Nanobody substitutions against a putative Bacteroidota endonuclease

Target, a putative endonuclease from Bacteroidota: MKYFTYLLYSEAFDTFYKGQTNNVLERLHRHNSGREKATARYRPWKLVWFTEKKSRPEAMALERKLKNLSKERTKEFIVKYSKGAGSDV

Starting nanobody, numbered sequentially along the chain: QGQLVESGGGLVQPGGSLRLSCADAGDSSVAFGYAWYRQAPGKERELVARIKIFGSTVYADFVKGRFTISRDNAKSTLYLQMNSLKPEDTAMYYCARSGSSGSGSAYWGQGTRVTVSA

Predicted starting complex, target first:
């Protein structure tokens, strides 16, 4: 029912993983448990951004757009589209 | 929502130093940006310093190099080193964190008091 696009960051390797899932925290824990071969060597991963989409095609479309971004543009994207205390500042 | 706990405030003479801490007891596998704000009696809350999710920093103009924001990701702790303190720095100091979602959520601590005697 729910569809998410998400970004993980490996501080140790200065690298991103960009994906789509129905459950962000469960997927984060899978990546950090070493059960995902492609991402296991870059552990630990931190969740740095996610958003809900209305459909899987929309979540996958955003994932494709994010995968076309360079490392530095991915960081800029996350900073621009993250919210919290003082987000209007 | 008591997940942010500030400490390190106190009474200090002009020209003195204090180091404020903010412990984040939240999920360490989720990354956040952090900020320090202050509120003096009769004034609105104002930004002091921000450390963004990837480490870049922003300071309010009034800081003028006197304060340094930092964090220890392993300890999930935010710091504010405050040097060359002035009476006008007297305020309640709050830490805050940014959400990791495009829709955002924010948390605030209870604050720690800094008093710089005139």

However plausible, all structures and binding effects here were computed rather than measured.

1. The S28P/S100G variant was predicted to keep the affinity of the starting design, which remained the reference. Binder position 28, in CDR1, grazed target K46 before and after, and position 100, in CDR3, stayed in glancing contact with target V48 and W49. Neither serine seemed to contribute much in this pose.

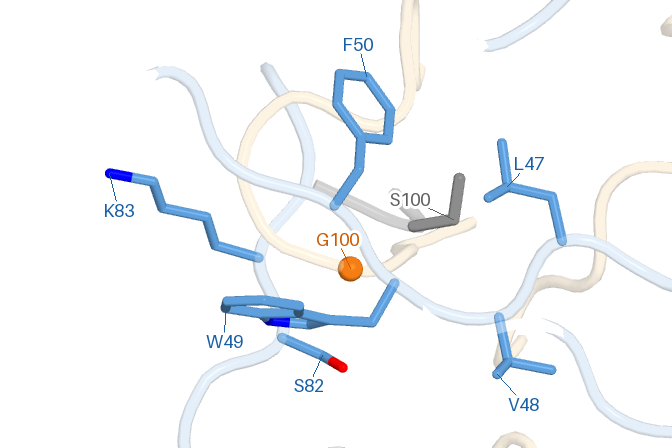
S100G, with the old side chain gray, the new residue orange, and target L47 to F50, S82 and K83 blue. Dashes in these pictures mark polar contacts in a single prediction; the text counts only contacts that most of the models share.

2. For binding to the target, S28E was predicted to be inconsequential, and it was not kept. Glutamate might have paired with target K46, but like serine it only brushed that lysine.

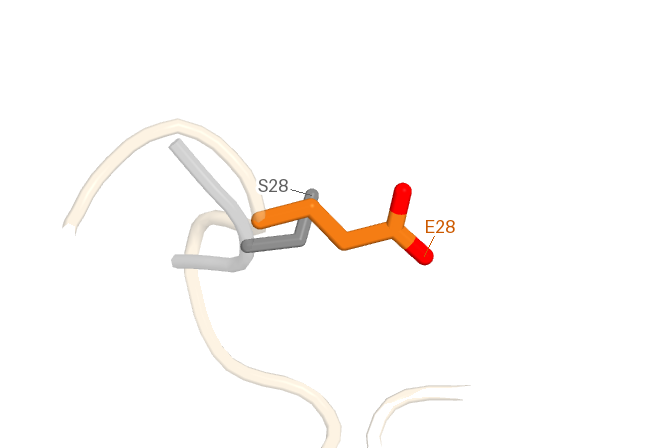
S28E, with no target residue close enough to draw.

3. The binder with A31I was expected to bind less avidly than the reference and was dropped. In CDR1, A31 lay against target K46 and V48 and shared a backbone hydrogen bond with L47. Isoleucine preserved all this and also reached target E11, so the contacts did not explain the loss. The branched side chain may have fitted the site less comfortably.

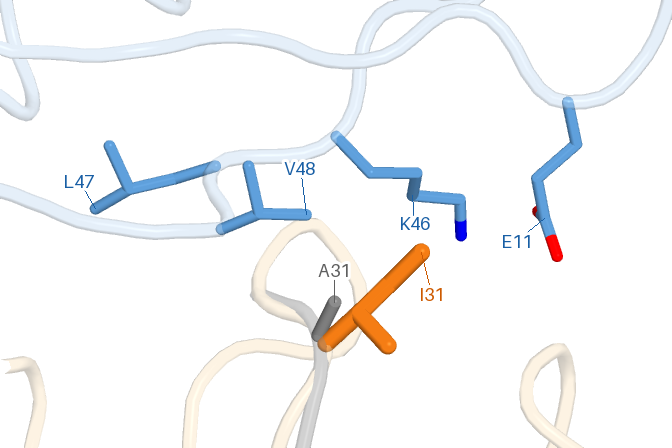
A31I beside target E11, K46, L47 and V48.

4. Summary for S29Q/G102D: a predicted improvement, and the new reference. Binder Q29 kept serine's backbone hydrogen bond to target L47 and, with its longer reach, added a hydrogen bond to N32. In CDR3, G102 had only skimmed target F50 and K83, whereas aspartate rested on target W49 and hydrogen-bonded to T51 and, backbone to backbone, Y81. Either substitution could have supplied the gain.

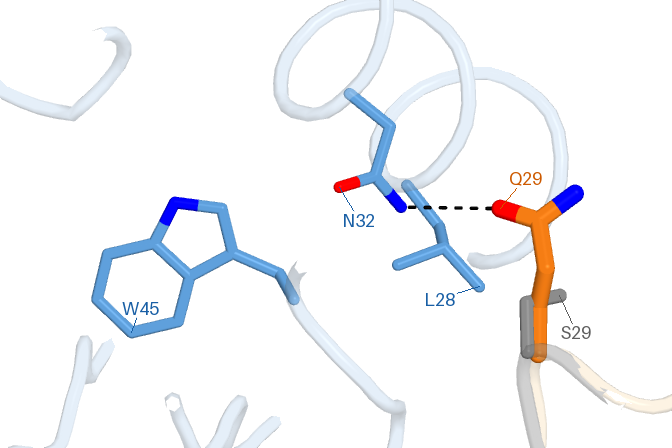
S29Q with target L28, N32 and W45.

5. Looked at S28G/I53M. Predicted call: greatly reduced binding, so neither was kept. Binder S28 had hydrogen-bonded through its backbone to target K46, and I53, in CDR2, had nestled against target V48 and I78. The candidate could not be placed reliably on the target. A more flexible CDR1 or an overlong side chain at 53 were both possible causes.

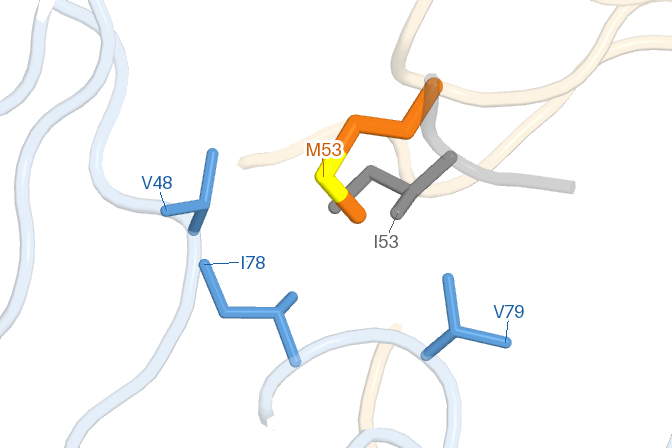
I53M with target V48, I78 and V79.

6. Model output for G33A/Y34N: severely impaired binding, and the reference stood. No dependable pose emerged, although binder G33 had merely grazed target G86 and binder Y34 had made no lasting contact. These CDR1 residues may have mattered more for the nanobody's own shape.

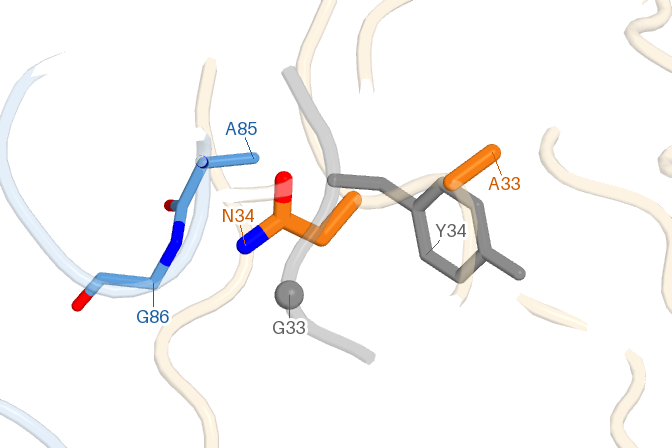
G33A and Y34N laid onto the earlier pose, near target A85 and G86.

7. The V30L/R50G variant was predicted to keep its affinity and was not adopted. Leucine at binder position 30 leaned on target L47, as valine had. Removing the CDR2 arginine lost its contact with target V89 and its hydrogen bond to the A85 backbone. A new hydrogen bond from binder Y37 to target D88 perhaps compensated.

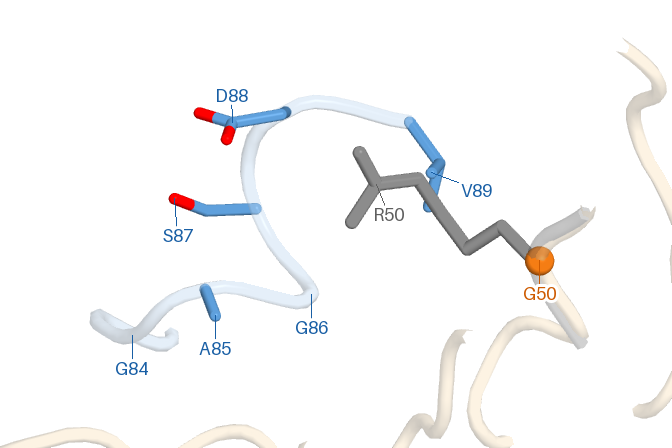
R50G beside target G84 to V89.

8. For binding to the target, G33L/F54M was predicted to be very harmful, and the pair was discarded. The ring of binder F54 had sat among target Y9, F16, K75 and I78, a patch suited to an aromatic group. The candidate had no trustworthy pose, and losing the ring could not be separated from adding bulk at binder position 33.

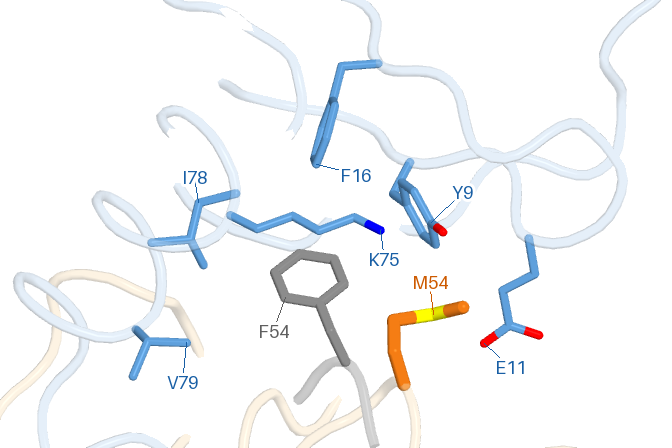
F54M laid onto the earlier pose, among target Y9, F16, K75 and I78.

9. The binder with V58E was expected to bind about as avidly as the reference, which stayed. Neither side chain at this CDR2 position engaged the target steadily, which probably explained why a charge was tolerated.

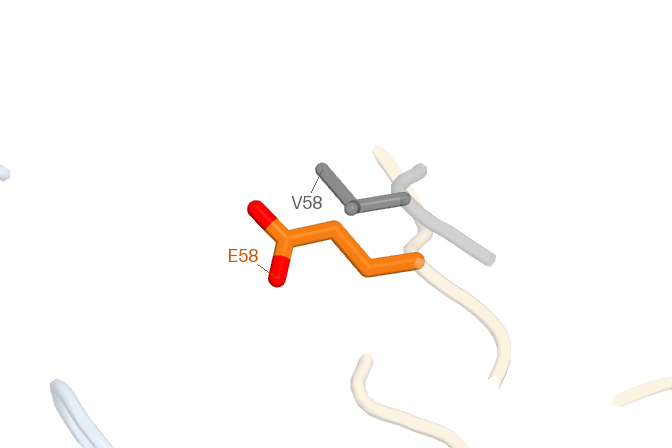
V58E, with no target residue within drawing distance.

10. Summary for G99V: a computed improvement, carried forward. Binder G99 had shared a backbone hydrogen bond with target K83; valine lost it and made no stable contact of its own. The pose shifted, however, bringing binder F32 onto target L47, V48 and F50. The benefit appeared indirect, perhaps because valine restricted the shapes available to CDR3.

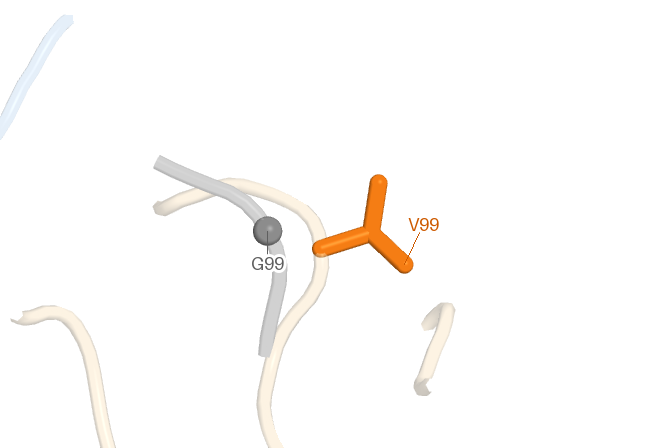
G99V, with the old binder laid onto the new pose and no target residue near enough to draw.

11. Looked at R50E/S56D. Predicted call: reduced binding, leaving the reference unchanged. Binder R50 had lain against target G84 and hydrogen-bonded to the A85 backbone, while glutamate only brushed both. Binder position 56 still met target V79, but binder K52 lost its hydrogen bonds to the target backbone at V79 and S82. Two acids may have been poor neighbours for the backbone carbonyls there.

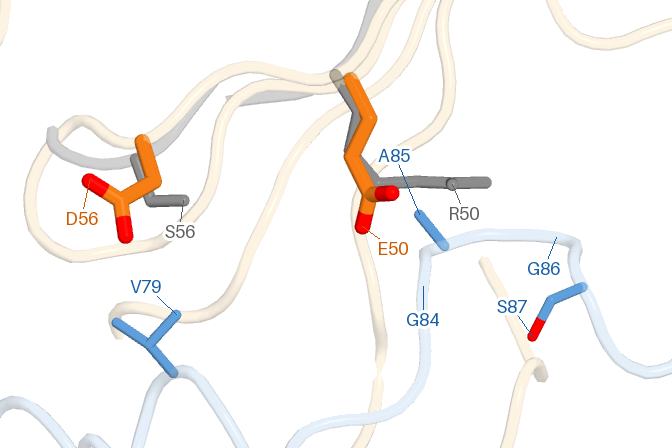
R50E and S56D with target V79 and G84 to S87.

12. Model output for I53V/S100G: improved binding, making this the reference. The smaller valine kept isoleucine's contact with target V48. Binder position 100 traded packing against target F50 for a backbone hydrogen bond with K83. Binder D27 and S28 gained hydrogen bonds to target H29 and K46, respectively, while binder F32 lost its hydrophobic contacts. Glycine may have let CDR3 settle differently, but neither substitution was tested alone.

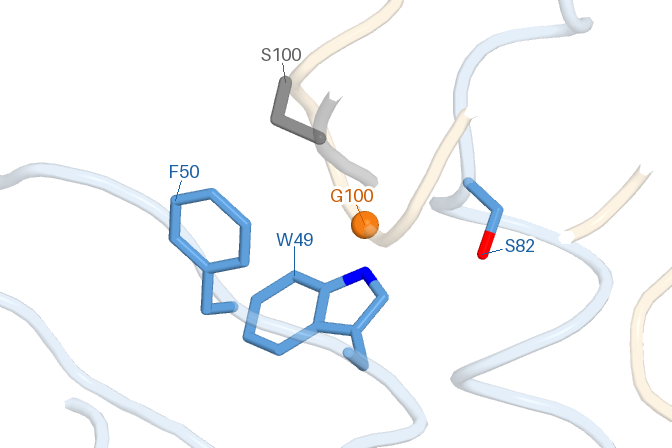
S100G, with the old binder laid onto the new pose, near target W49, F50 and S82.

13. The A31I variant of this reference was predicted to lose affinity and was set aside. As in candidate 3, isoleucine kept alanine's contacts and added target E11. This time binder D27 and S28 lost their new hydrogen bonds, consistent with extra bulk disturbing how CDR1 lay.

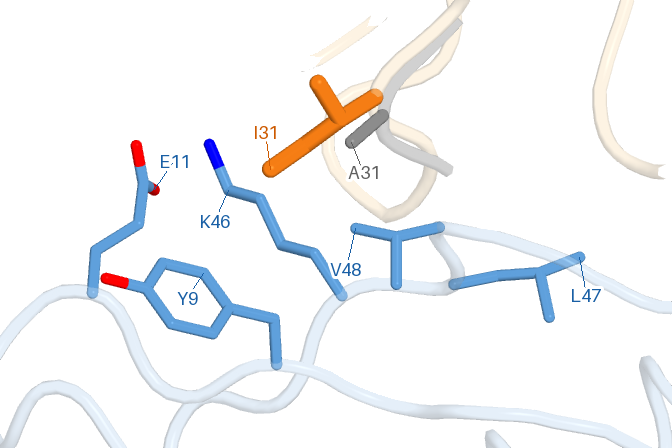
A31I with target Y9, E11 and K46 to V48.

14. For binding to the target, D102G/S105N was computed to make little difference, and the reference stayed. Binder D102 by now rested on target F50, whereas glycine only skimmed K83. Binder position 105 had no steady contact either way. The aspartate therefore seemed dispensable in this pose.

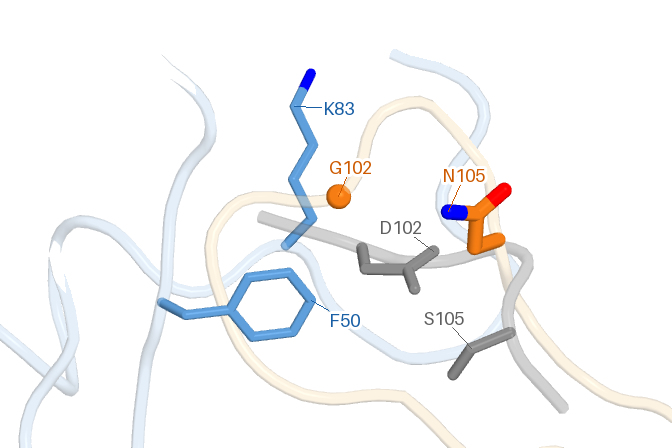
D102G and S105N with target F50 and K83.

15. The binder with V30S/D102G was expected to bind far less avidly than the reference and was rejected. Binder V30 had covered target L47 and binder D102 had met target F50, but the candidate found no reliable pose. Since D102G had been tolerated in candidate 14, suspicion fell on placing polar serine against a leucine, although V30S was never tested alone.

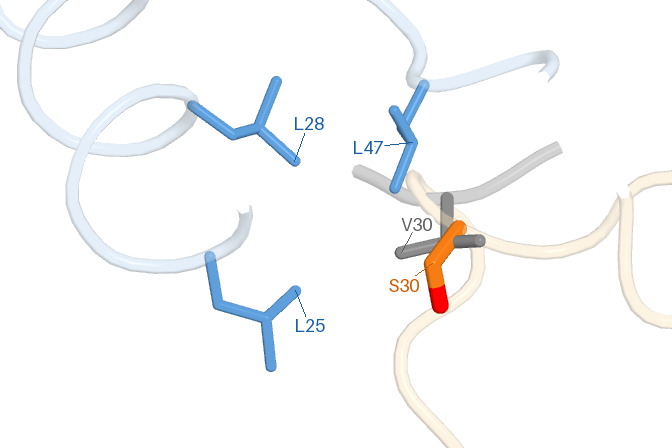
V30S facing target L25, L28 and L47.

16. Summary for V99G/S103F: a large predicted setback, not carried forward. In the reference, binder V99 had come to lie on target L47, V48 and F50; glycine exchanged this for a backbone hydrogen bond with K83. Binder position 103 moved from target K83 to L47 and F50, while binder D27 and Q29 lost their hydrogen bonds to target H29. The phenylalanine apparently could not stand in for valine on that patch, and may itself have been disruptive.

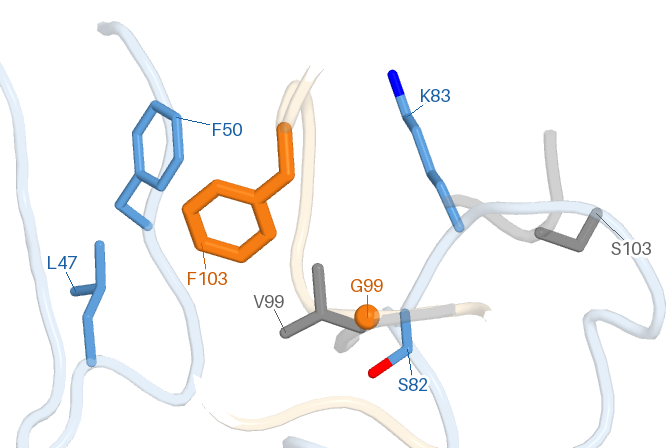
V99G and S103F, with the old binder laid onto the new pose, near target L47, F50, S82 and K83.

17. Looked at V53M/F54M. Predicted call: sharply reduced binding, so the reference was retained. The pose shifted, with binder M53 still on target V48. Where binder F54 had met target Y9, F16, K75 and I78, methionine held only Y9. A flexible chain probably filled this site less well than a ring, though both methionines had appeared in earlier failing pairs and neither was isolated.

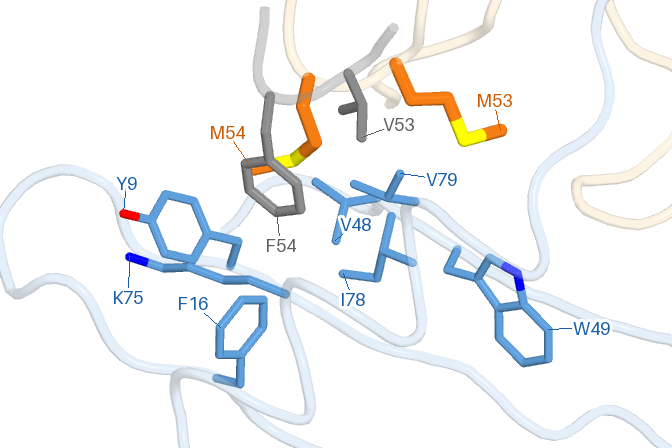
V53M and F54M among target Y9, F16, V48, K75 and I78.

The best design was candidate 12, carrying S29Q, I53V, G99V, S100G and G102D, and it was predicted to bind far better than the start.

Final sequence: QGQLVESGGGLVQPGGSLRLSCADAGDSQVAFGYAWYRQAPGKERELVARIKVFGSTVYADFVKGRFTISRDNAKSTLYLQMNSLKPEDTAMYYCARSVGSDSGSAYWGQGTRVTVSA

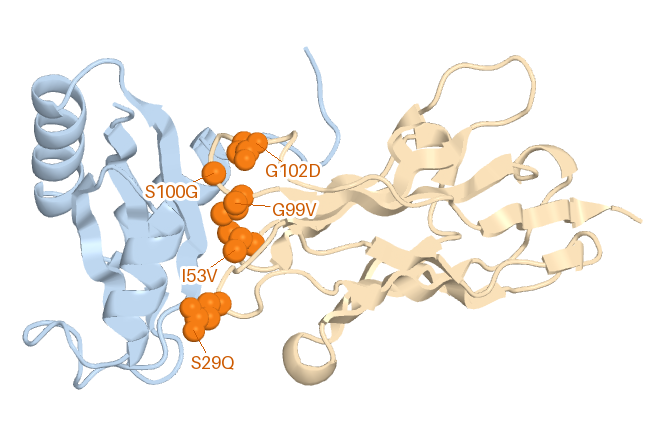
The final complex, with the target pale blue, the binder pale orange and side chains differing from the start as orange spheres.

The predictions favored hydrophobic cover over target L47, V48 and F50, framed by backbone hydrogen bonds. On the binder, that meant valine or leucine at 30, a small alanine at 31, and compact branched residues at 53 and 99. Beside these, aromatic F54 occupied the patch formed by target Y9, F16, K75 and I78.

Polar contacts completed the modelled interface. Binder D27 and Q29 hydrogen-bonded to target H29, with the glutamine also reaching N32, and binder S101 bonded to the target strand at F50 and T51. Binder Y37, R50, S98 and G100 held the backbone of the target loop from K83 to G86.

The predictions argued against isoleucine at binder position 31. On the weaker evidence of paired substitutions, they also disfavored serine at 30, replacing G33, methionine at 53 or 54, acids at both 50 and 56, and giving up V99 for a phenylalanine at 103.